# Designing a nanobody against ribonuclease VapC

Target, ribonuclease VapC from the Terrabacteria group: MKELVLDASVILKWFAANEAGAREAARLRDDYEAGSVMVTVPPLLFLELVNVAGRRWKWTEDDLISFAAALGELGFEVAEPRLVNVAAWTAGGLTAYDATYAALAEERDLRLVTDDARILGIAAGVAIPLAV

Starting nanobody (both chains numbered sequentially): QVQLQESGGGLEQPGGSLRLSCATSGVDFFIPAEGWYRQAPGKQRELVATFLLIIIIKYADFVEGRFTISRDNAKNTVYLQMNGLRPEDTAVYYCHAQVVEAGDDGPEEYWGQGTQVTVSS

A model of the two together, with the target as the first chain:
């Protein structure tokens, strides 16, 4: 059993069909559904996903509510990092939003899987790329 | 540069079946929503079935379990299996995709040219 932190860049690719990295994300999703991977995320993840669907994709209220329900059924472990650790990562060059993921991964001695090059560069000690 | 191509329409008897296909082509794009709409002569285009982020499937009430939407991710193709066809299903069926291209913030809406489904009365 491998436990990972995932950010929005990876989760969106779980649902993508035609984007670069979607095949790698689908393999990770399959591992999660098979129980060989556990996923831990901050509550911020769900806010980011709903915001993208509502503000960028302009989904209707009914579609957004359906999406929120589907996100709640993913079965992720939900945890908040300590704010002082978020602050430390923010001082290191990440936005506070990205720092939340890095801090959560660091606190729990987990890897953060991300497709974001800035996070991979700044948080190389905890972040790993979405891989084959 | 995204293109949608429907196929599979035709003439059927009541109770018959058809399978519609919609192939999506292009590079570096993401599809938050995709599915099928239909339009009968003199009527407004209406939703038939849609995928939202490939995990949520919605059907219009009139489908009543007769149609099934599915996807082949390797082919970037969405299907509509239509069973138990009725004369009132006669319409032009359009595939639809909400597409976000690489480096773009907002979605664009794409429609196929449509495929005719006719169910004799």
């Amino acid at each position: 059993m491998k436990e990972l932190v995932l950010d929005a860049s990876v989760i969106l690719k779980w649902f993508a069909a035609n984007e670069a990295g979607a095949r790698e994300a689908a393999r990770l999703r399959d591992d999660y559904e098979a129980g060989s991977v556990m996923v831990t995320v901050p509550p911020l993840l769900f806010l980011e996903l709903v915001n993208v669907a509502g503000r960028r994709w302009k989904w209707t209220e009914d579609d957004l509510i359906s999406f929120a329900a589907a996100l709640g059924e993913l079965g992720f472990e939900v945890a908040e990092p300590r704010l002082v650790n978020v602050a430390a990562w923010t001082a290191g060059g990440l936005t506070a939003y990205d720092a939340t993921y890095a801090a959560l991964a660091e606190e729990r001695d987990l890897r953060l899987v991300t497709d974001d090059a800035r996070i991979l560069g700044i948080a190389a000690g905890v972040a790993i790329p979405l891989a084959v | 540069q995204v293109q949608l191509q429907e196929s599979g329409g035709g003439l059927e008897q009541p109770g018959g079946s058809l399978r519609l296909s919609c192939a999506t082509s292009g590079v570096d794009f993401f599809i938050p929503a995709e599915g099928w709409y239909r339009q009968a002569p003199g009527k407004q285009r209406e939703l038939v079935a849609t995928f939202l982020l490939i995990i949520i499937i919605k059907y219009a009430d009139f489908v009543e379990g007769r149609f099934t939407i599915s996807r082949d991710n390797a082919k970037n193709t969405v299907y509509l299996q239509m069973n138990g066809l009725r004369p009132e299903d006669t319409a032009v069926y359009y595939c639809h995709a909400q597409v976000v291209e690489a480096g773009d913030d907002g979605p664009e809406e794409y429609w196929g040219q449509g495929t005719q489904v006719t169910v004799s009365s």

All structures and effects on binding described here are computed predictions, not laboratory measurements.

## Step 1: F30M, I31R, L52I

Problem: How does the binder fare with F30M and I31R in CDR1 and L52I in CDR2?

Solution: It is a poorer predicted binder, so the starting design remains the incumbent. Originally F30 rests against target A16 and W57, I31 grazes target N18, and L52 lies on target W59 and D63. The variant cannot be placed reliably, and no single replacement can be blamed.

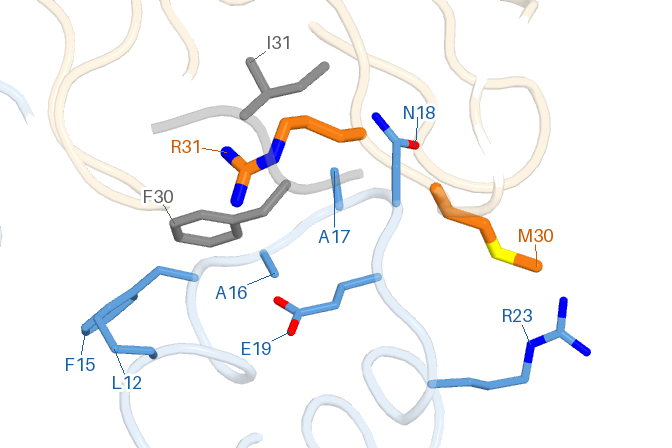
F30M and I31R overlaid on the earlier pose near target A16 and N18, with old side chains gray, new ones orange and target residues blue. Dashes in these pictures mark polar contacts in a single prediction; the text counts only contacts that most of the models share.

## Step 2: L52G

Problem: What happens when binder L52 becomes glycine?

Solution: The modelled interaction gets much weaker, and no clear pose emerges. Glycine removes the side chain covering target W59 and D63 and may loosen CDR2.

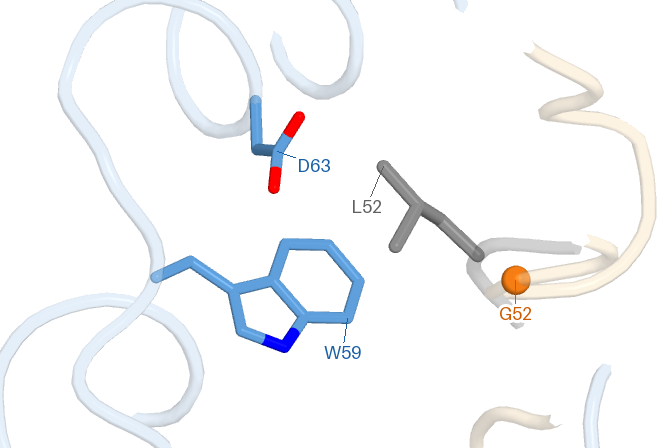
L52G overlaid on the earlier pose beside target W59 and D63.

## Step 3: I54V, I55V, Q98M

Problem: What follows from I54V and I55V in CDR2 with Q98M in CDR3?

Solution: The calculation disfavors the set, leaving its placement uncertain. Both isoleucines touch target F15, and valines offer less surface. Methionine also lacks the amide through which Q98 hydrogen-bonds to target W59 and the W57 backbone. Either loss could matter.

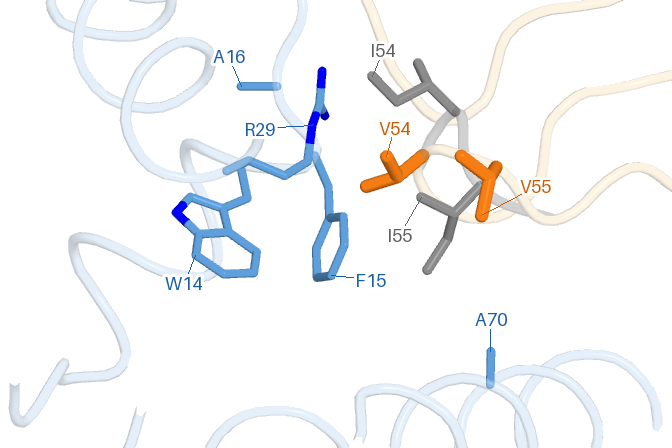
I54V and I55V superimposed on the earlier pose near target F15.

## Step 4: Q98W

Problem: How does tryptophan compare with glutamine at binder position 98?

Solution: It is far inferior by the score and yields no dependable pose. The bulky ring probably cannot reproduce glutamine's hydrogen bonds to target W57 and W59.

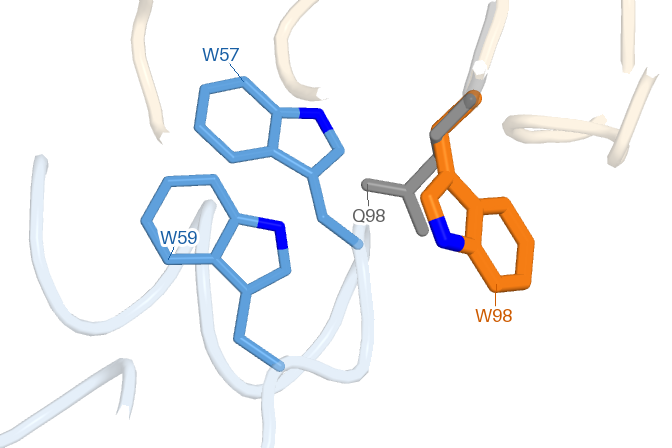
Q98W overlaid on the earlier pose beside target W57 and W59.

## Step 5: L53R, I56Y, D105W

Problem: What do L53R, I56Y and D105W do together?

Solution: They are predicted to destabilize the complex greatly, and the new contacts are unresolved. In the incumbent, L53 nestles among target F15, W57, W59 and F67, I56 meets target S66, F67 and A70, and D105 brushes target R56. Putting charged arginine among aromatic rings is one plausible cause.

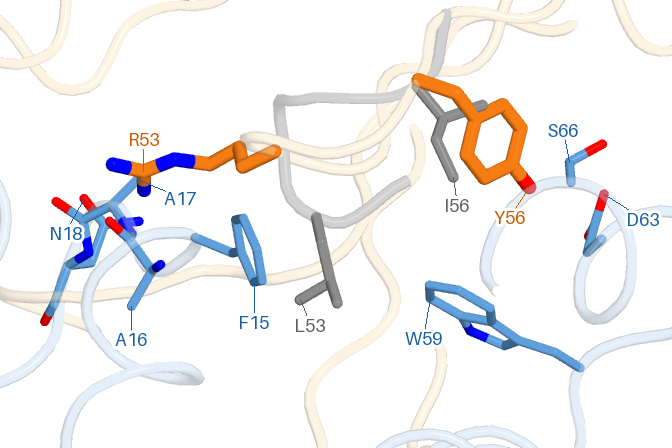
L53R and I56Y on the earlier pose near target F15, W59 and S66.

## Step 6: F29P, P32N, L53Y

Problem: How does the binder respond to F29P, P32N and L53Y?

Solution: It becomes a much poorer predicted binder, with no settled pose. The original F29 touches target N18, and P32 lies against target W57 and W59. Polar asparagine may suit those rings poorly, while tyrosine may overfill the space around binder L53.

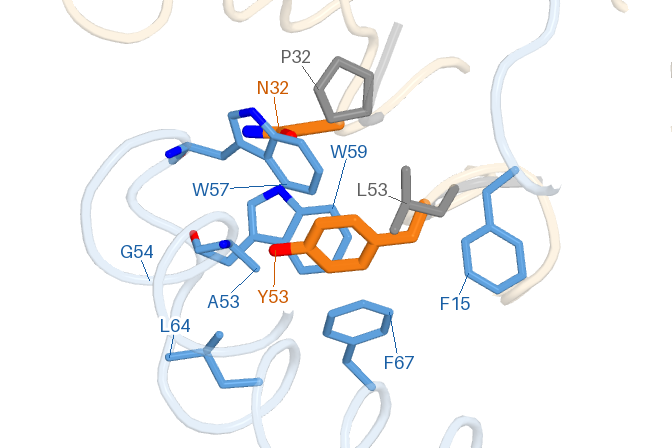
L53Y and P32N on the earlier pose near target F15, W57, W59 and F67.

## Step 7: I54D

Problem: What does aspartate do in place of binder I54?

Solution: It is predicted to stabilize the complex, and this variant becomes the incumbent. Isoleucine simply leans on target F15. Aspartate keeps that contact while adding a backbone-to-backbone hydrogen bond with F15 and a salt bridge to target R29. An acid apparently suits this spot, where aromatic surface adjoins a positive charge.

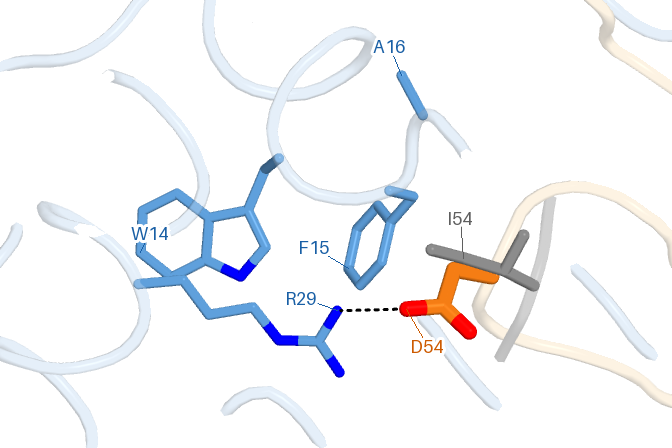
I54D beside target F15 and R29.

## Step 8: F30E, Q98N

Problem: What comes of adding F30E and Q98N to the new incumbent?

Solution: The pair is strongly disfavored by the calculation and cannot be positioned with confidence. Glutamate removes a ring that contacts target A16 and W57, while asparagine shortens the side chain bonding to target W57 and W59. Together they may loosen the hold on that region.

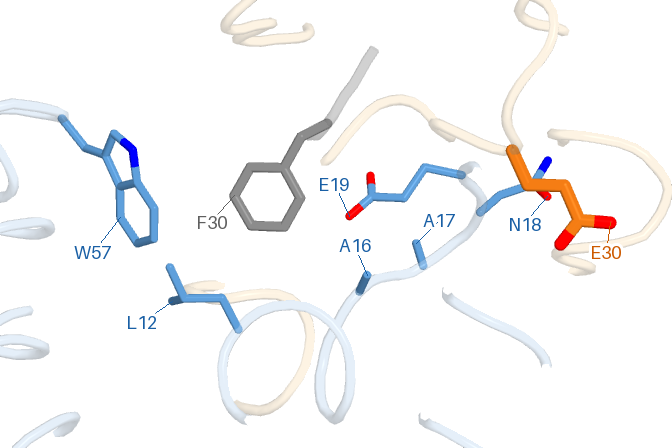
F30E overlaid on the earlier pose near target A16, E19 and W57.

## Step 9: I31G, L53R

Problem: What is the effect of I31G with L53R?

Solution: The modelled interaction gets far weaker, with no trustworthy pose. Binder I31 has no steady partner here, so suspicion falls on arginine entering the target's aromatic cluster, although glycine could also disturb CDR1.

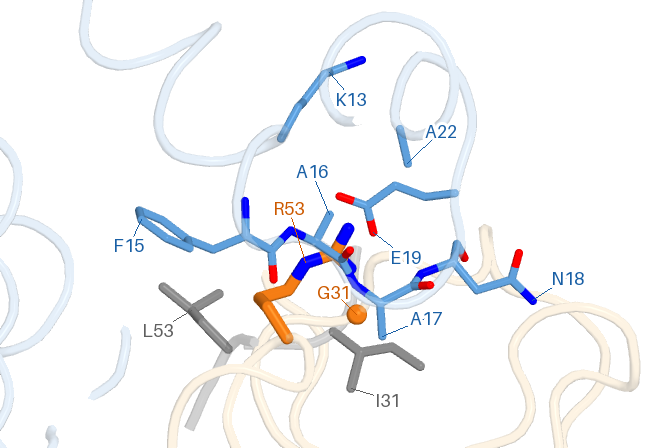
L53R and I31G on the earlier pose near target F15 and N18.

## Step 10: F29D, V100P

Problem: How do F29D in CDR1 and V100P in CDR3 compare with the incumbent?

Solution: They are about level by the score and are not kept. F29 only skims target N18 and E19, whereas D29 sits near the like charge of E19. P100 packs against target W57, which valine merely grazes, and binder N73 and P107 gain contacts with target A17 and K58, respectively. Extra packing may offset repulsion.

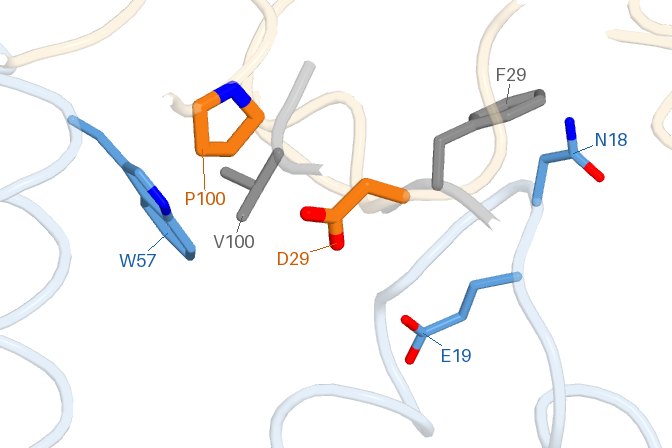
F29D and V100P with target N18, E19 and W57.

## Step 11: L53M, D54L, K58N

Problem: What happens when CDR2 receives L53M, D54L and K58N?

Solution: The result is a far poorer predicted binder of uncertain placement. Neutral replacements cannot keep the salt bridges from binder D54 to target R29 and binder K58 to target D63. Methionine may also fit the aromatic cluster less well than leucine.

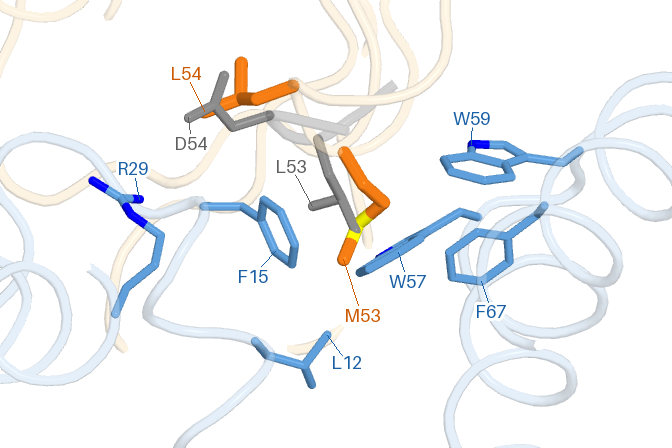
L53M and D54L with target F15, R29, W57, W59 and F67.

## Step 12: P107G

Problem: What changes when binder P107 becomes glycine?

Solution: The modelled interaction is essentially unchanged, and the incumbent stays. Proline rests on target R56 and W57, while glycine scarcely reaches them, suggesting that this packing contributes little.

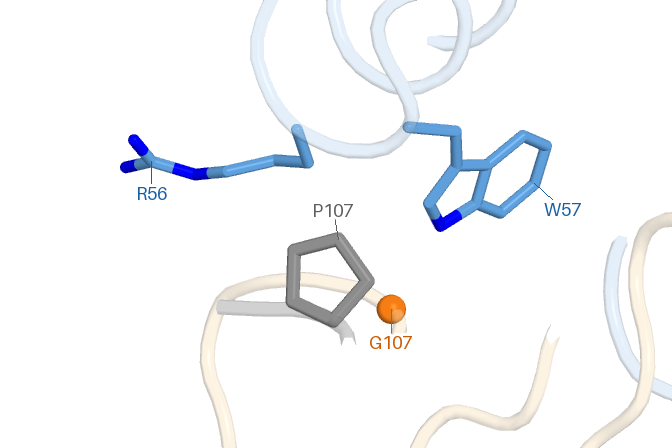
P107G beside target R56 and W57.

## Step 13: F30E, I56V, P107A

Problem: How does the combination of F30E, I56V and P107A fare?

Solution: It is favored by the calculation, and all three replacements carry forward. E30 gives up packing on target A16 and W57 and approaches the like-charged E19. V56 keeps target S66 but loses F67, and A107 keeps target W57 but loses R56. These losses do not explain the gain. New contacts from binder I55 to target L71 and binder N73 to target A17 may contribute.

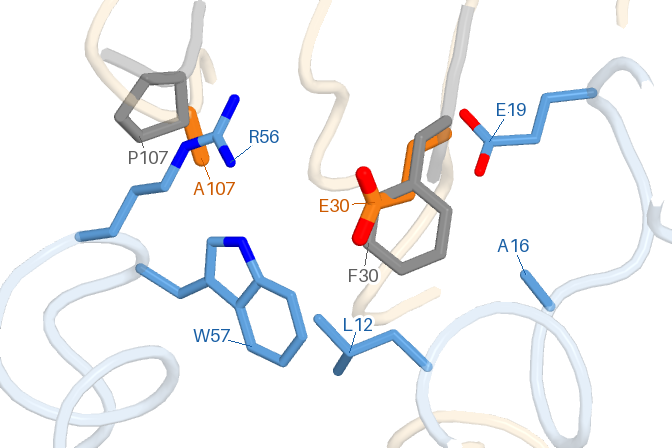
F30E and P107A with target A16, E19, R56 and W57.

## Step 14: I31T, D54S, D104E

Problem: What results from I31T, D54S and D104E?

Solution: The variant is inferior by the score. S54 still touches target F15 but loses the backbone hydrogen bond and the bridge to target R29, a likely cost. T31 trades packing on target N18 for a glancing contact with F15, and binder I55 leaves target L71. Neither acid at binder position 104 makes steady contact.

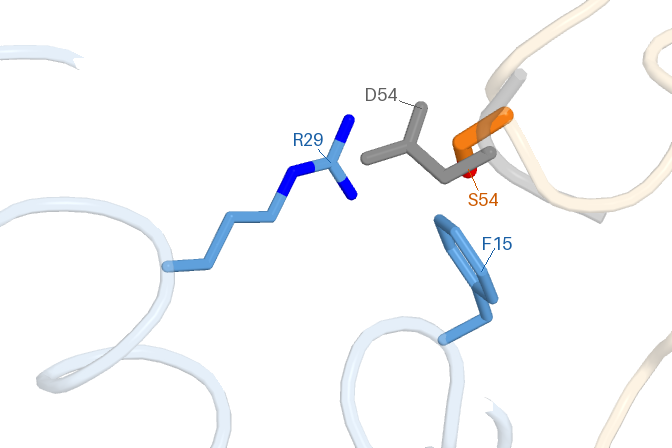
D54S beside target F15 and R29.

## Step 15: I55L, Q98N

Problem: What does pairing I55L with Q98N do?

Solution: The modelled interaction gets stronger, making this the incumbent. L55 retains isoleucine's contacts with target F15, F67, A70 and L71, and N98 retains glutamine's hydrogen bonds. Binder A33 now meets target W59, and binder A107 forms a backbone-to-backbone hydrogen bond with target R56, suggesting a closer fit. The design now contains both replacements from step 8, so their effect evidently depends on their surroundings.

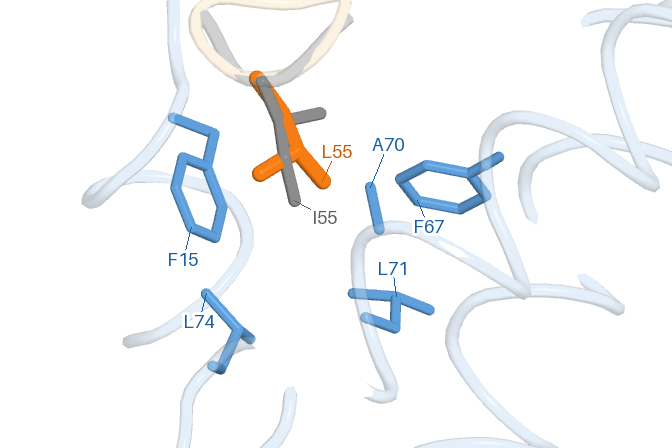
I55L among target F15, F67, A70, L71 and L74.

## Step 16: F29K, N98E

Problem: How does the incumbent respond to F29K and N98E?

Solution: The pair is predicted to destabilize the complex severely. Binder position 29 remains marginal, near target N18, but E98 loses the hydrogen bonds to target W57 and W59, plausibly because a carboxylate cannot donate as an amide does. Binder A33 and A107 also lose their contacts, although binder V100 gains one with target W57.

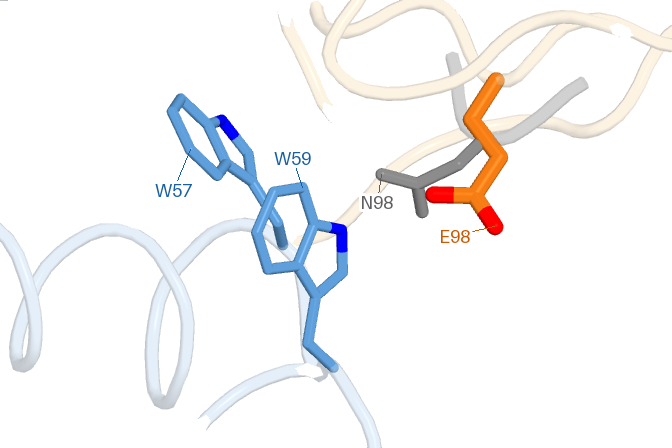
N98E beside target W57 and W59.

## Step 17: E30Q, L52W

Problem: What follows from E30Q together with L52W?

Solution: The variant is much inferior by the score and adopts a different pose. W52 extends beyond leucine's partners, target W59 and D63, to F15, S66, F67 and A70. Binder position 30 moves from grazing target N18 to a backbone hydrogen bond with target R29. The large ring may force a less favorable arrangement despite its wider contacts.

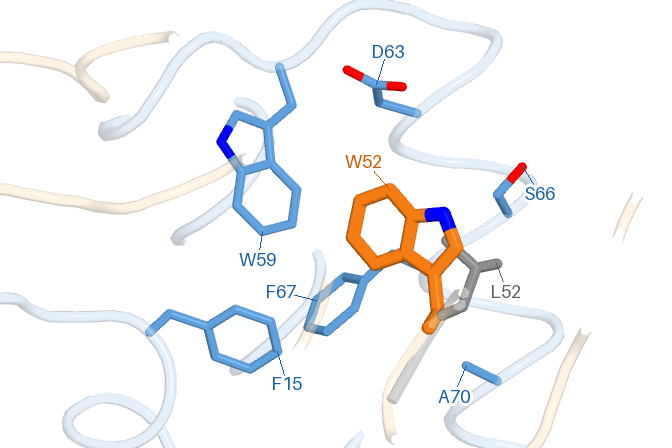
L52W near target F15, W59, D63 and F67, with the old binder overlaid on the new pose.

## Step 18: K58H, G106E

Problem: What do the binder replacements K58H and G106E produce?

Solution: The calculation heavily disfavors them. Binder K58 forms salt bridges with target D62 and D63, whereas the shorter, mostly neutral histidine only hydrogen-bonds to D63. Where G106 brushes target R56, E106 gains a salt bridge to the target's own K58, apparently too little compensation.

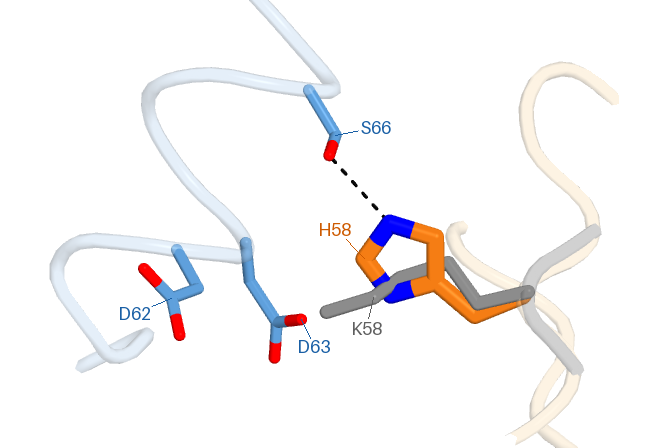
K58H beside target D62, D63 and S66.

## The final design and what the target wants

The best design comes from step 15 and carries F30E, I54D, I55L, I56V, Q98N and P107A. It is a far better predicted binder than the start, with a moderately confident interface.

Final sequence: QVQLQESGGGLEQPGGSLRLSCATSGVDFEIPAEGWYRQAPGKQRELVATFLLDLVIKYADFVEGRFTISRDNAKNTVYLQMNGLRPEDTAVYYCHANVVEAGDDGAEEYWGQGTQVTVSS

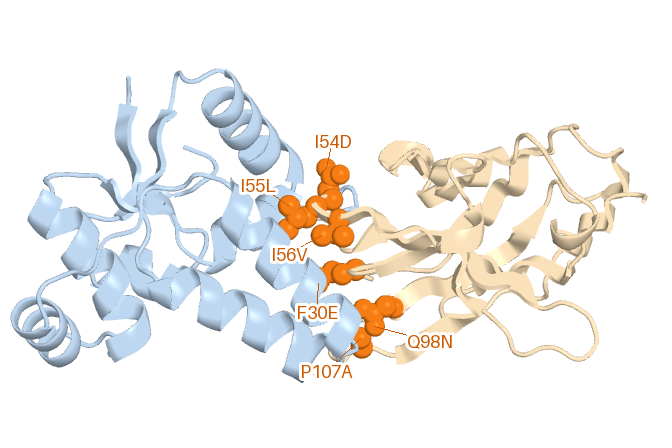
The whole final complex, with the target pale blue, the binder pale orange and side chains that differ from the start as orange spheres.

The predictions favor medium-sized aliphatic side chains in CDR2: L52 against target W59, L53 among target F15, W57, W59 and F67, and L55 reaching target A70 and L71. Binder P32 and A33 add packing at the target's tryptophans. Complementary charges flank this core, with D54 facing target R29 and binder K58 facing target D62 and D63. In CDR3, an amide at position 98 is favored for hydrogen bonds to target W57 and W59, while position 107 tolerates small residues.

The calculations disfavor glycine at binder position 52 and tryptophan at 98. Combined replacements also argue, less directly, against tryptophan at 52, arginine or tyrosine at 53, losing the amide at 98, and removing the charges at 54 and 58.